# Mutations in a minibinder against the transcription factor MBF1

Target sequence, MBF1 from Gammaproteobacteria: MEISERIKFMRTFKGWSQDEMAAKLHMAVSGYAKIERGETDIPFSRLKQIANTFEMELSHLIGLNEKNVFNVTGNRDTHDNSSTINVYPCQAAKFQHENEKLHFIIEQKDKEMALLQQQNIDLREVISLLKKEE

Starting minibinder, 69 residues: NMLLMMARRAIRRLRRAGPEERWDALEEFMQITDAFLEWYRRTGDEDALREFMSLFREFRSIWRMKFGN

Predicted starting complex, target first:
Amino acid sequence: MEISERIKFMRTFKGWSQDEMAAKLHMAVSGYAKIERGETDIPFSRLKQIANTFEMELSHLIGLNEKNVFNVTGNRDTHDNSSTINVYPCQAAKFQHENEKLHFIIEQKDKEMALLQQQNIDLREVISLLKKEE
Amino acid sequence: NMLLMMARRAIRRLRRAGPEERWDALEEFMQITDAFLEWYRRTGDEDALREFMSLFREFRSIWRMKFGN
Repeated sequence: MEISERIKFMRTFKGWSQDEMAAKLHMAVSGYAKIERGETDIPFSRLKQIANTFEMELSHLIGLNEKNVFNVTGNRDTHDNSSTINVYPCQAAKFQHENEKLHFIIEQKDKEMALLQQQNIDLREVISLLKKEE
Repeated sequence: NMLLMMARRAIRRLRRAGPEERWDALEEFMQITDAFLEWYRRTGDEDALREFMSLFREFRSIWRMKFGN
């Protein structure tokens, strides 16, 4: 099982969208999506950050029993684009602000809808994981 | 289906697991998931897929209950 597939499994297991995961890693969503597709090498520092985000040991993320990360042959990709991640939060904050103005009108329905939406998101991500592209 | 039986075994393993043993159960379930998805791609068995999705949700629910998100 490739590391990209392990990362996708863990994100889906935690119930996080790719957008949420990219935000947690301070990177662009498109850059994160490439990681899950196995289209880019993952720097060792990024791999540690991913493991920390899942609140798990790096050895568990990569599937080692007694060995730690030094069995990974080191960071091969020094030209990753994760430094471009800051654009997304500004747009999300503006839309969130407008939703907050409506907050008091739909408060009771929002709580029920949020529960149902979270259940729906969980189901969609499980289906996406199980079906695999193609 | 053997993969579904193995998934149920991994769920039972998780139910008995302490904090350190949860990772062994997770690894087992992850490997079974990978094998199931490969099998599903070849067979297209939608009934088996729905059952596996139920087991996946059950495993995650137990994990969240015992160890947090």

The starting binder meets the target through its second and third helices. Binder Leu26, Phe29, Met30 and Thr33 gather around target Phe9, while binder Phe56, Phe59, Arg60 and Trp63 lie against target Phe13. Binder Glu27 forms a salt bridge with target Arg6, and the binder's C-terminal end hydrogen-bonds to target Lys14.

All structures and binding changes described here are computed predictions, not experimental observations. Each candidate is made from, and compared with, the best design so far, called the template. Mutations always refer to the binder.

## Leu37→Met, Phe59→Gln and Arg60→Ser

Consider Leu37→Met, Phe59→Gln and Arg60→Ser together. Relative to the template, predicted affinity is sharply lowered, and the candidate cannot be placed reliably. Leu37 has no stable target contact, but Phe59 and Arg60 both rest on target Phe13, and Arg60 hydrogen-bonds to the backbone of target Thr12. Smaller polar replacements probably leave the ring poorly covered.

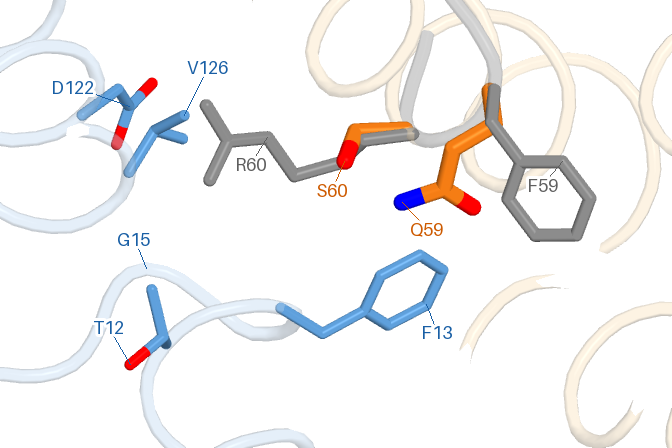
Arg60→Ser and Phe59→Gln, laid onto the template's pose near target Thr12 and Phe13, with old side chains gray, new ones orange and target residues blue. Only one of the repeated predictions is pictured each time, with dashes for its possible hydrogen bonds; the description keeps to bonds found in a majority of the models.

## Glu27→Arg and Arg60→Leu

In the Glu27→Arg, Arg60→Leu variant, predicted recognition of the target is much poorer, and no dependable binding mode emerges. Arg27 puts a positive charge where glutamate pairs with target Arg6, and Leu60 has no side-chain donor for the backbone of target Thr12. Either change could be responsible.

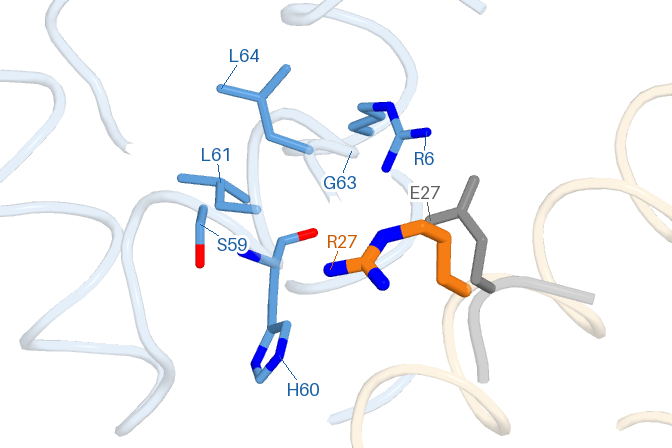
Glu27→Arg, laid onto the template's pose near target Arg6 and His60.

## Asp34→Ile

The predicted effect of Asp34→Ile on binding is favorable. Asp34, in helix 2, touches target Met1 but holds its negative charge close to target Glu5. Isoleucine packs against both, likely exchanging repulsion for nonpolar contact. The binder shifts, and its Gln31 also reaches target Met1. This candidate becomes the template.

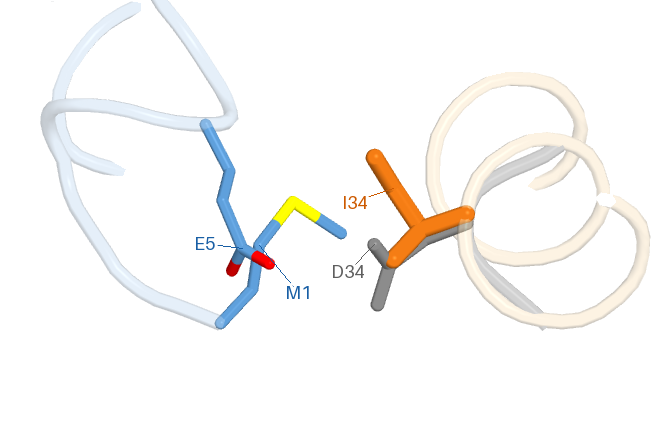
Asp34→Ile beside target Met1 and Glu5, with the old binder laid onto the new pose.

## Asp24→Glu, Glu38→Arg and Arg57→Tyr

In the modelled complex, the combination of Asp24→Glu, Glu38→Arg and Arg57→Tyr is strongly affinity-enhancing. Position 24 gives up only a glancing contact, while the other two positions newly join the interface. Arg38 forms a salt bridge with target Glu5. Tyr57, in helix 3, hydrogen-bonds to the backbone of target Ile106 and Asp110 and lies against target Lys109, Asp110 and Met113.

As the pose adjusts, binder Gln31 gains hydrogen bonds to the backbone of target loop residues Lys67 and Val69. The new charge pair and aromatic contact are both plausible contributors, but neither is tested alone. All three mutations are carried forward.

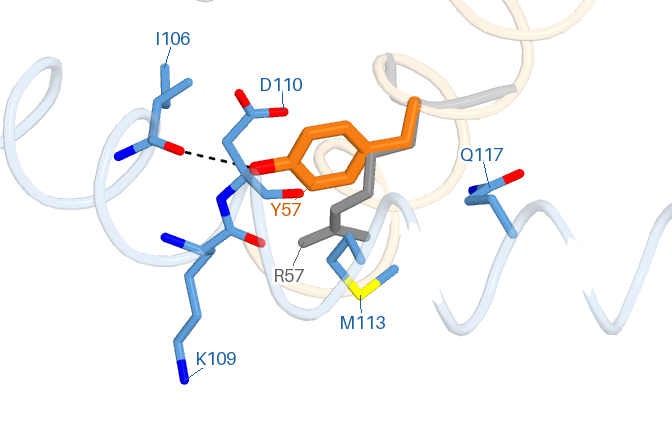
Arg57→Tyr near target Ile106, Lys109, Asp110 and Met113, with the old binder laid onto the new pose.

## Arg41→Met

Consider Arg41→Met. Relative to the template, computed affinity is lowered. Arg41, in helix 2, rests on target Phe95 and Glu98, whereas methionine contacts target Glu98 and Leu102. The binder moves, and its Gln31 lets go of the target loop, which may cost more than the new nonpolar contact returns.

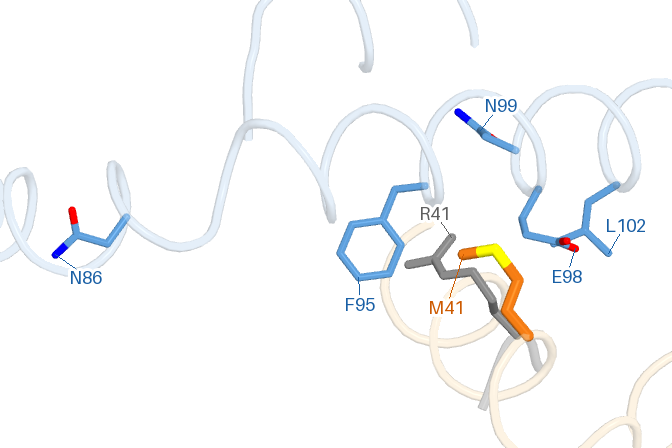
Arg41→Met among target Phe95, Glu98 and Leu102.

## Leu37→Ser and Met65→Arg

In the Leu37→Ser, Met65→Arg variant, modelled recognition is poorer. Leu37 now sits against target Leu102 and His103, and the short, polar serine keeps neither contact. The pose shifts, costing binder Gln31 and Ala35 contacts with the target loop. Position 65 stays off the interface, so the missing leucine is the likelier cause.

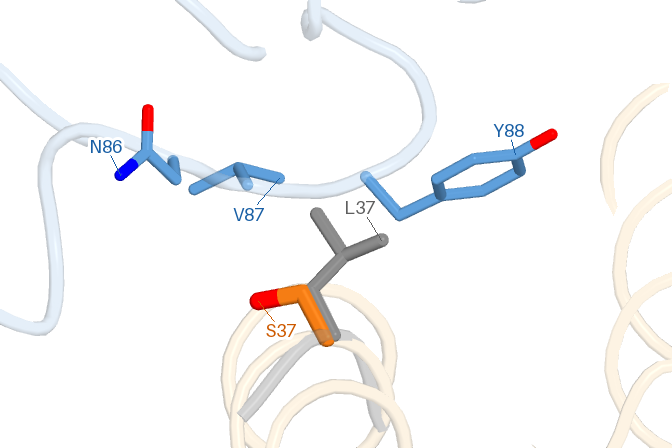
Leu37→Ser with target Asn86, Val87 and Tyr88, the old binder laid onto the new pose.

## Ile32→Gln, Arg60→Trp and Asn69→Asp

The computed effect of Ile32→Gln, Arg60→Trp and Asn69→Asp on binding is severely detrimental, leaving the binder's placement uncertain. Ile32 only grazes target Val69, and Asn69 bonds to target Lys14 through backbone. Arg60 seems to have the most to lose, since it covers target Phe13 and now pairs with target Asp110, a salt bridge tryptophan cannot make.

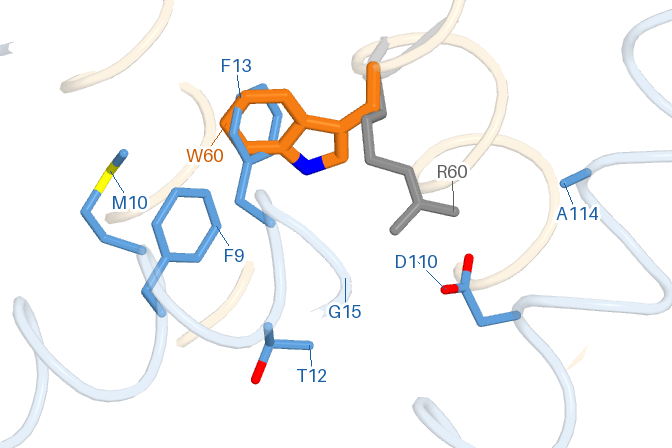
Arg60→Trp, laid onto the template's pose near target Thr12, Phe13 and Asp110.

## Arg41→Ile, Ser54→Trp and Glu58→His

For the bound complex, Arg41→Ile with Ser54→Trp and Glu58→His is predicted to be affinity-reducing. Ile41 keeps target Phe95 and Glu98 as neighbors and adds target Leu102. Trp54 newly reaches target Met113, and position 58 remains uninvolved. Packing increases, so the contacts do not explain the decline.

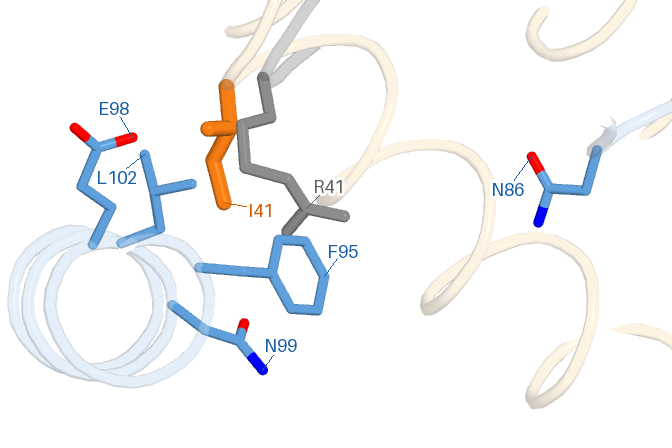
Arg41→Ile among target Phe95, Glu98 and Leu102.

## Ile34→Tyr

Consider Ile34→Tyr. Expected affinity falls below that of the template. Tyrosine retains target Met1 and Glu5, reaches target Phe9 and hydrogen-bonds to the Glu5 backbone. The binder shifts, however: its Trp23 gains a hydrogen bond to target His60, but its Met6, Phe29 and Met30 lose target Phe70, Phe9 and Met10, respectively. The ring may be too large to fit without disturbing nearby packing.

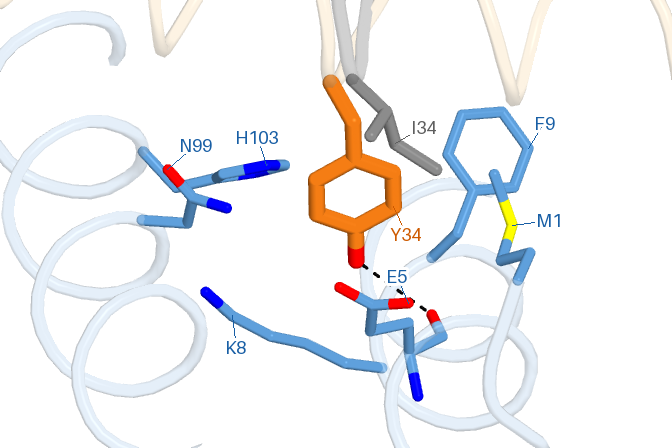
Ile34→Tyr beside target Met1, Glu5 and Phe9.

## Leu37→Ala and Tyr57→Asn

In the Leu37→Ala, Tyr57→Asn variant, recognition is predicted to be poorer. Alanine loses the contacts with target Leu102 and His103. Asparagine gives up the tyrosine's packing and hydrogen bonds around target Ile106 and Asp110, and merely brushes target Leu123. Both side chains appear too short for that target helix, and the shifted pose also breaks binder Gln31's bonds to the loop backbone.

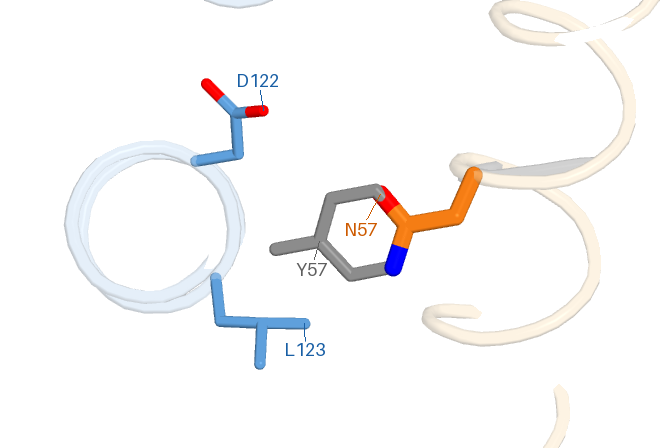
Tyr57→Asn near target Asp122 and Leu123, with the old binder laid onto the new pose.

## Ile34→Glu

The modelled effect of Ile34→Glu on binding is strongly detrimental. Glutamate still touches target Met1 but returns a negative charge to the vicinity of target Glu5. The binder moves and loses packing against target Glu66, Val69 and Phe70. Together with the aspartate result, this suggests that an acid at position 34 is repelled.

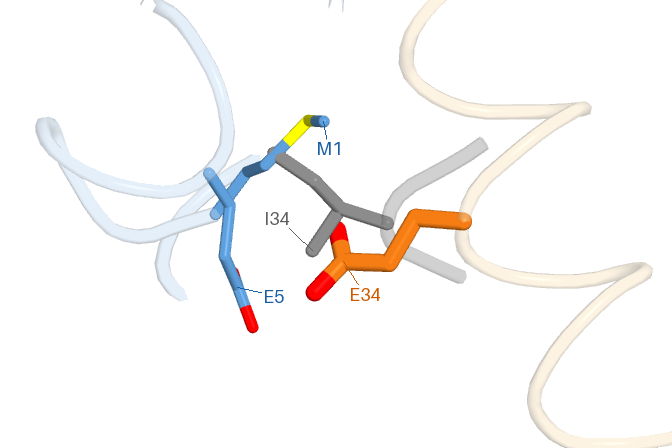
Ile34→Glu beside target Met1 and Glu5.

## Leu26→Met and Trp63→Leu

In the predicted complex, Leu26→Met with Trp63→Leu is a strongly affinity-reducing change, and the binder finds no well-defined position. Leu26 fits against target Phe9, Met10 and Phe13, and Trp63 also covers target Phe13. Both replacements are hydrophobic, so shape and size probably matter here as well as polarity.

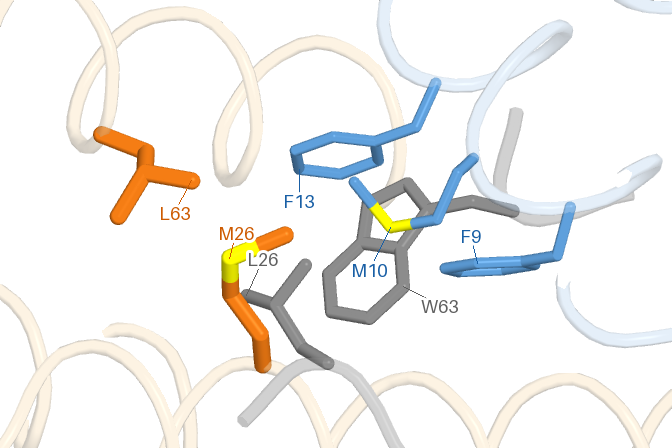
Leu26→Met and Trp63→Leu around target Phe9, Met10 and Phe13.

## Met6→Lys and Arg60→Ile

Consider Met6→Lys with Arg60→Ile. Predicted affinity is greatly lowered, and the binder docks differently. Met6, in helix 1, lies against target Val69 and Phe70, a nonpolar surface that the charged lysine does not engage. Ile60 still touches target Phe13 but cannot pair with target Asp110. Both losses may contribute.

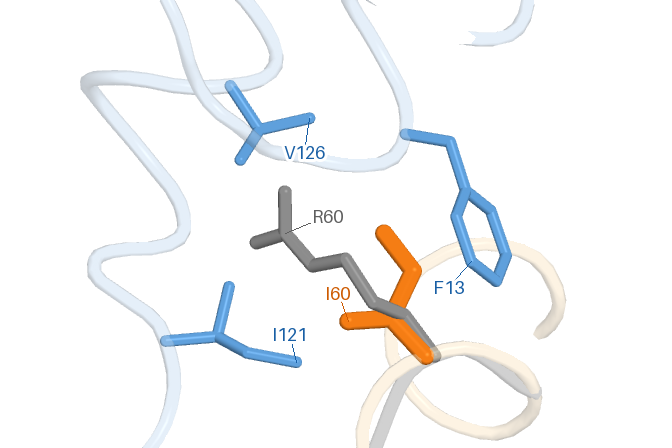
Arg60→Ile near target Phe13, Ile121 and Val126, with the old binder laid onto the new pose.

## Met6→Ala and Tyr57→Arg

In the Met6→Ala, Tyr57→Arg variant, computed recognition is far poorer, and the binder adopts another pose. Alanine loses target Val69 and Phe70. Arginine keeps none of the tyrosine's contacts and only skims target Glu134. Removing supports on two separate binder helices probably unseats the original arrangement.

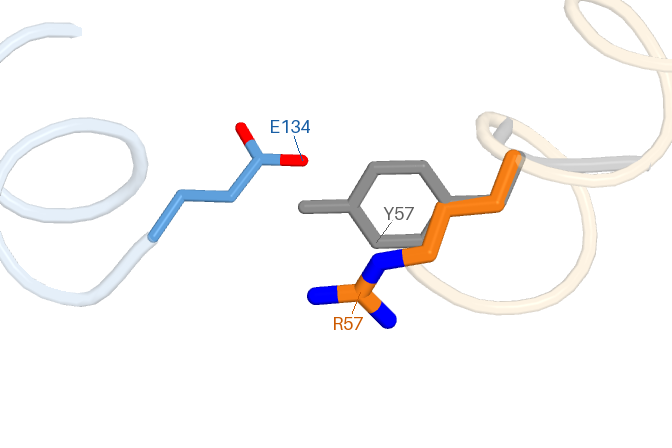
Tyr57→Arg near target Glu134, with the old binder laid onto the new pose.

## Leu26→Lys and Phe59→Leu

The expected effect of Leu26→Lys and Phe59→Leu on binding is highly detrimental, and no trustworthy pose results. Lysine brings a charge to a position surrounded by target Phe9, Met10 and Phe13, while Leu59 removes an aromatic partner of target Phe13. Burying that charge is likely costly, although the two effects are not separated.

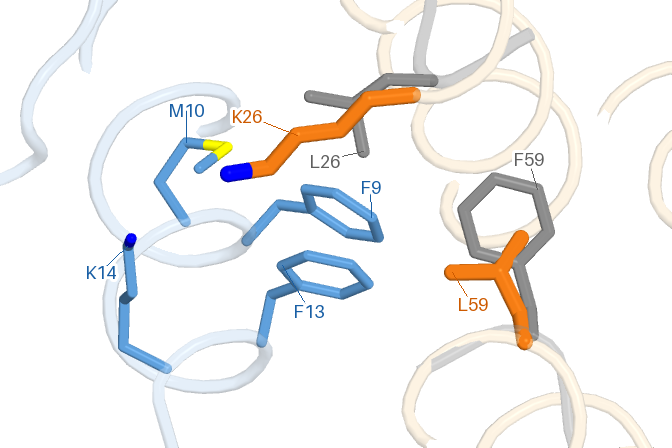
Leu26→Lys and Phe59→Leu, laid onto the template's pose near target Phe9, Met10 and Phe13.

## Leu3→Trp and Ala35→Val

For the binder on its target, Leu3→Trp with Ala35→Val is predicted to be roughly affinity-neutral. Both original residues touch target Phe70. Valine keeps that contact and tryptophan does not, so this edge seems tolerant, unless the two effects cancel. The template is unchanged.

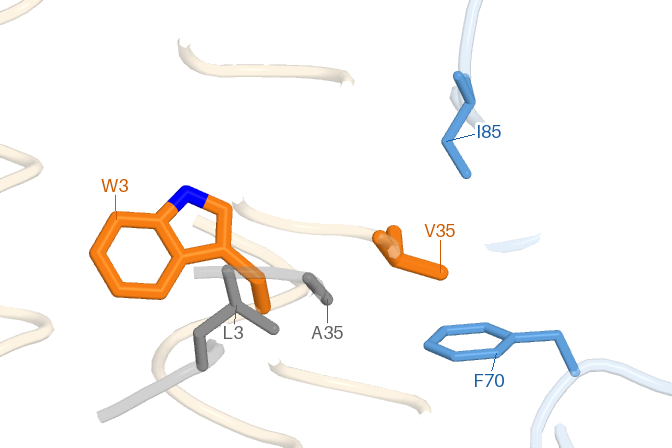
Ala35→Val and Leu3→Trp near target Phe70 and Ile85.

## Ala25→Val and Arg41→Ser

Consider Ala25→Val with Arg41→Ser. Relative to the template, modelled affinity is raised. Position 25 makes no lasting target contact in either form. Ser41 keeps target Phe95 and Glu98 and adds a backbone hydrogen bond with target Lys94. Nearby, binder Leu37, Arg38 and Tyr40 gain packing against target Asn99, Phe95 and Glu98, respectively.

A small residue may let helix 2 settle closer than arginine, methionine or isoleucine allows, though Val25 could also help indirectly. Both mutations enter the template.

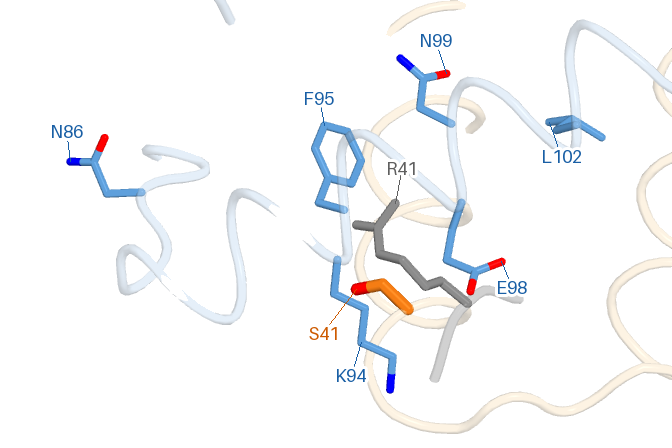
Arg41→Ser beside target Lys94, Phe95 and Glu98.

## Leu14→Val, Ser41→Arg and Trp63→Tyr

In the Leu14→Val, Ser41→Arg, Trp63→Tyr variant, predicted recognition is poorer. Position 14 is off the interface, Tyr63 still covers target Phe13, and binder Arg64 gains a bond to the Phe13 backbone. Arg41, however, retains only target Phe95, losing target Lys94 and Glu98, and binder Arg38 loses Phe95. This fits a preference for a small residue at 41 without isolating it.

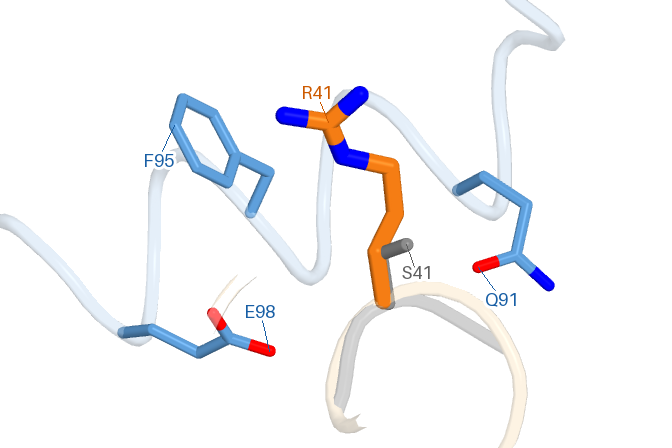
Ser41→Arg near target Gln91, Phe95 and Glu98, with the old binder laid onto the new pose.

## Gln31→Leu, Leu49→Met and Asn69→Gln

The computed effect of Gln31→Leu, Leu49→Met and Asn69→Gln on binding is detrimental. Leu31 packs against target Met1 and Val72 but cannot reproduce glutamine's hydrogen bonds to target Glu66 and the backbone of target Lys67 and Val69. Gln69 loses the backbone bond with target Lys14, and binder Leu3 and Met6 leave target Phe70. These losses probably outweigh Met49's firmer contact with target Leu102.

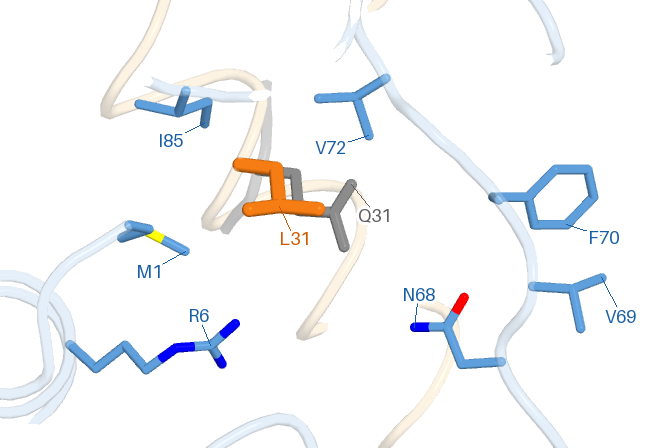
Gln31→Leu near target Met1, Val69, Phe70 and Val72.

## What the target wants from a binder

The best design is the Ala25→Val, Arg41→Ser candidate, which also carries Asp24→Glu, Asp34→Ile, Glu38→Arg and Arg57→Tyr. Its interface is modelled with confidence, and it is predicted to bind far better than the starting design.

Final sequence: NMLLMMARRAIRRLRRAGPEERWEVLEEFMQITIAFLRWYSRTGDEDALREFMSLFYEFRSIWRMKFGN

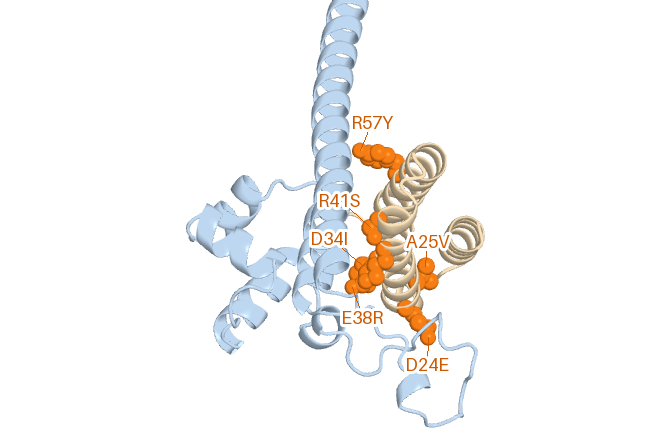
The final complex, with the target pale blue, the binder pale orange and side chains that differ from the start as orange spheres.

The predictions favor close hydrophobic cover of target Phe9, Met10 and Phe13, supplied by binder Leu26, Met30 and aromatic residues at 56, 59 and 63. Arginine suits binder position 60, where it both packs on target Phe13 and pairs with target Asp110. Every candidate altering position 26, 59 or 60 fares far worse, although each also carries another mutation.

Near target Glu5, the predictions favor a medium-sized hydrophobic residue at binder position 34, the preference best supported by single mutations, and a positive charge at 38. Along the target helix from Lys94 to Asp110, they favor binder Leu37, a small residue at 41 and Tyr57, which offers both a ring and a hydrogen-bonding group. The target loop from Glu66 to Phe70 is best met by the amide of binder Gln31 and the nonpolar Met6.

The predictions argue against an acid or a large ring at binder position 34, a charge at 26, shortened side chains at 37 and 57, and bulk at 41. Added contacts appear to help only when the existing packing and hydrogen bonds survive.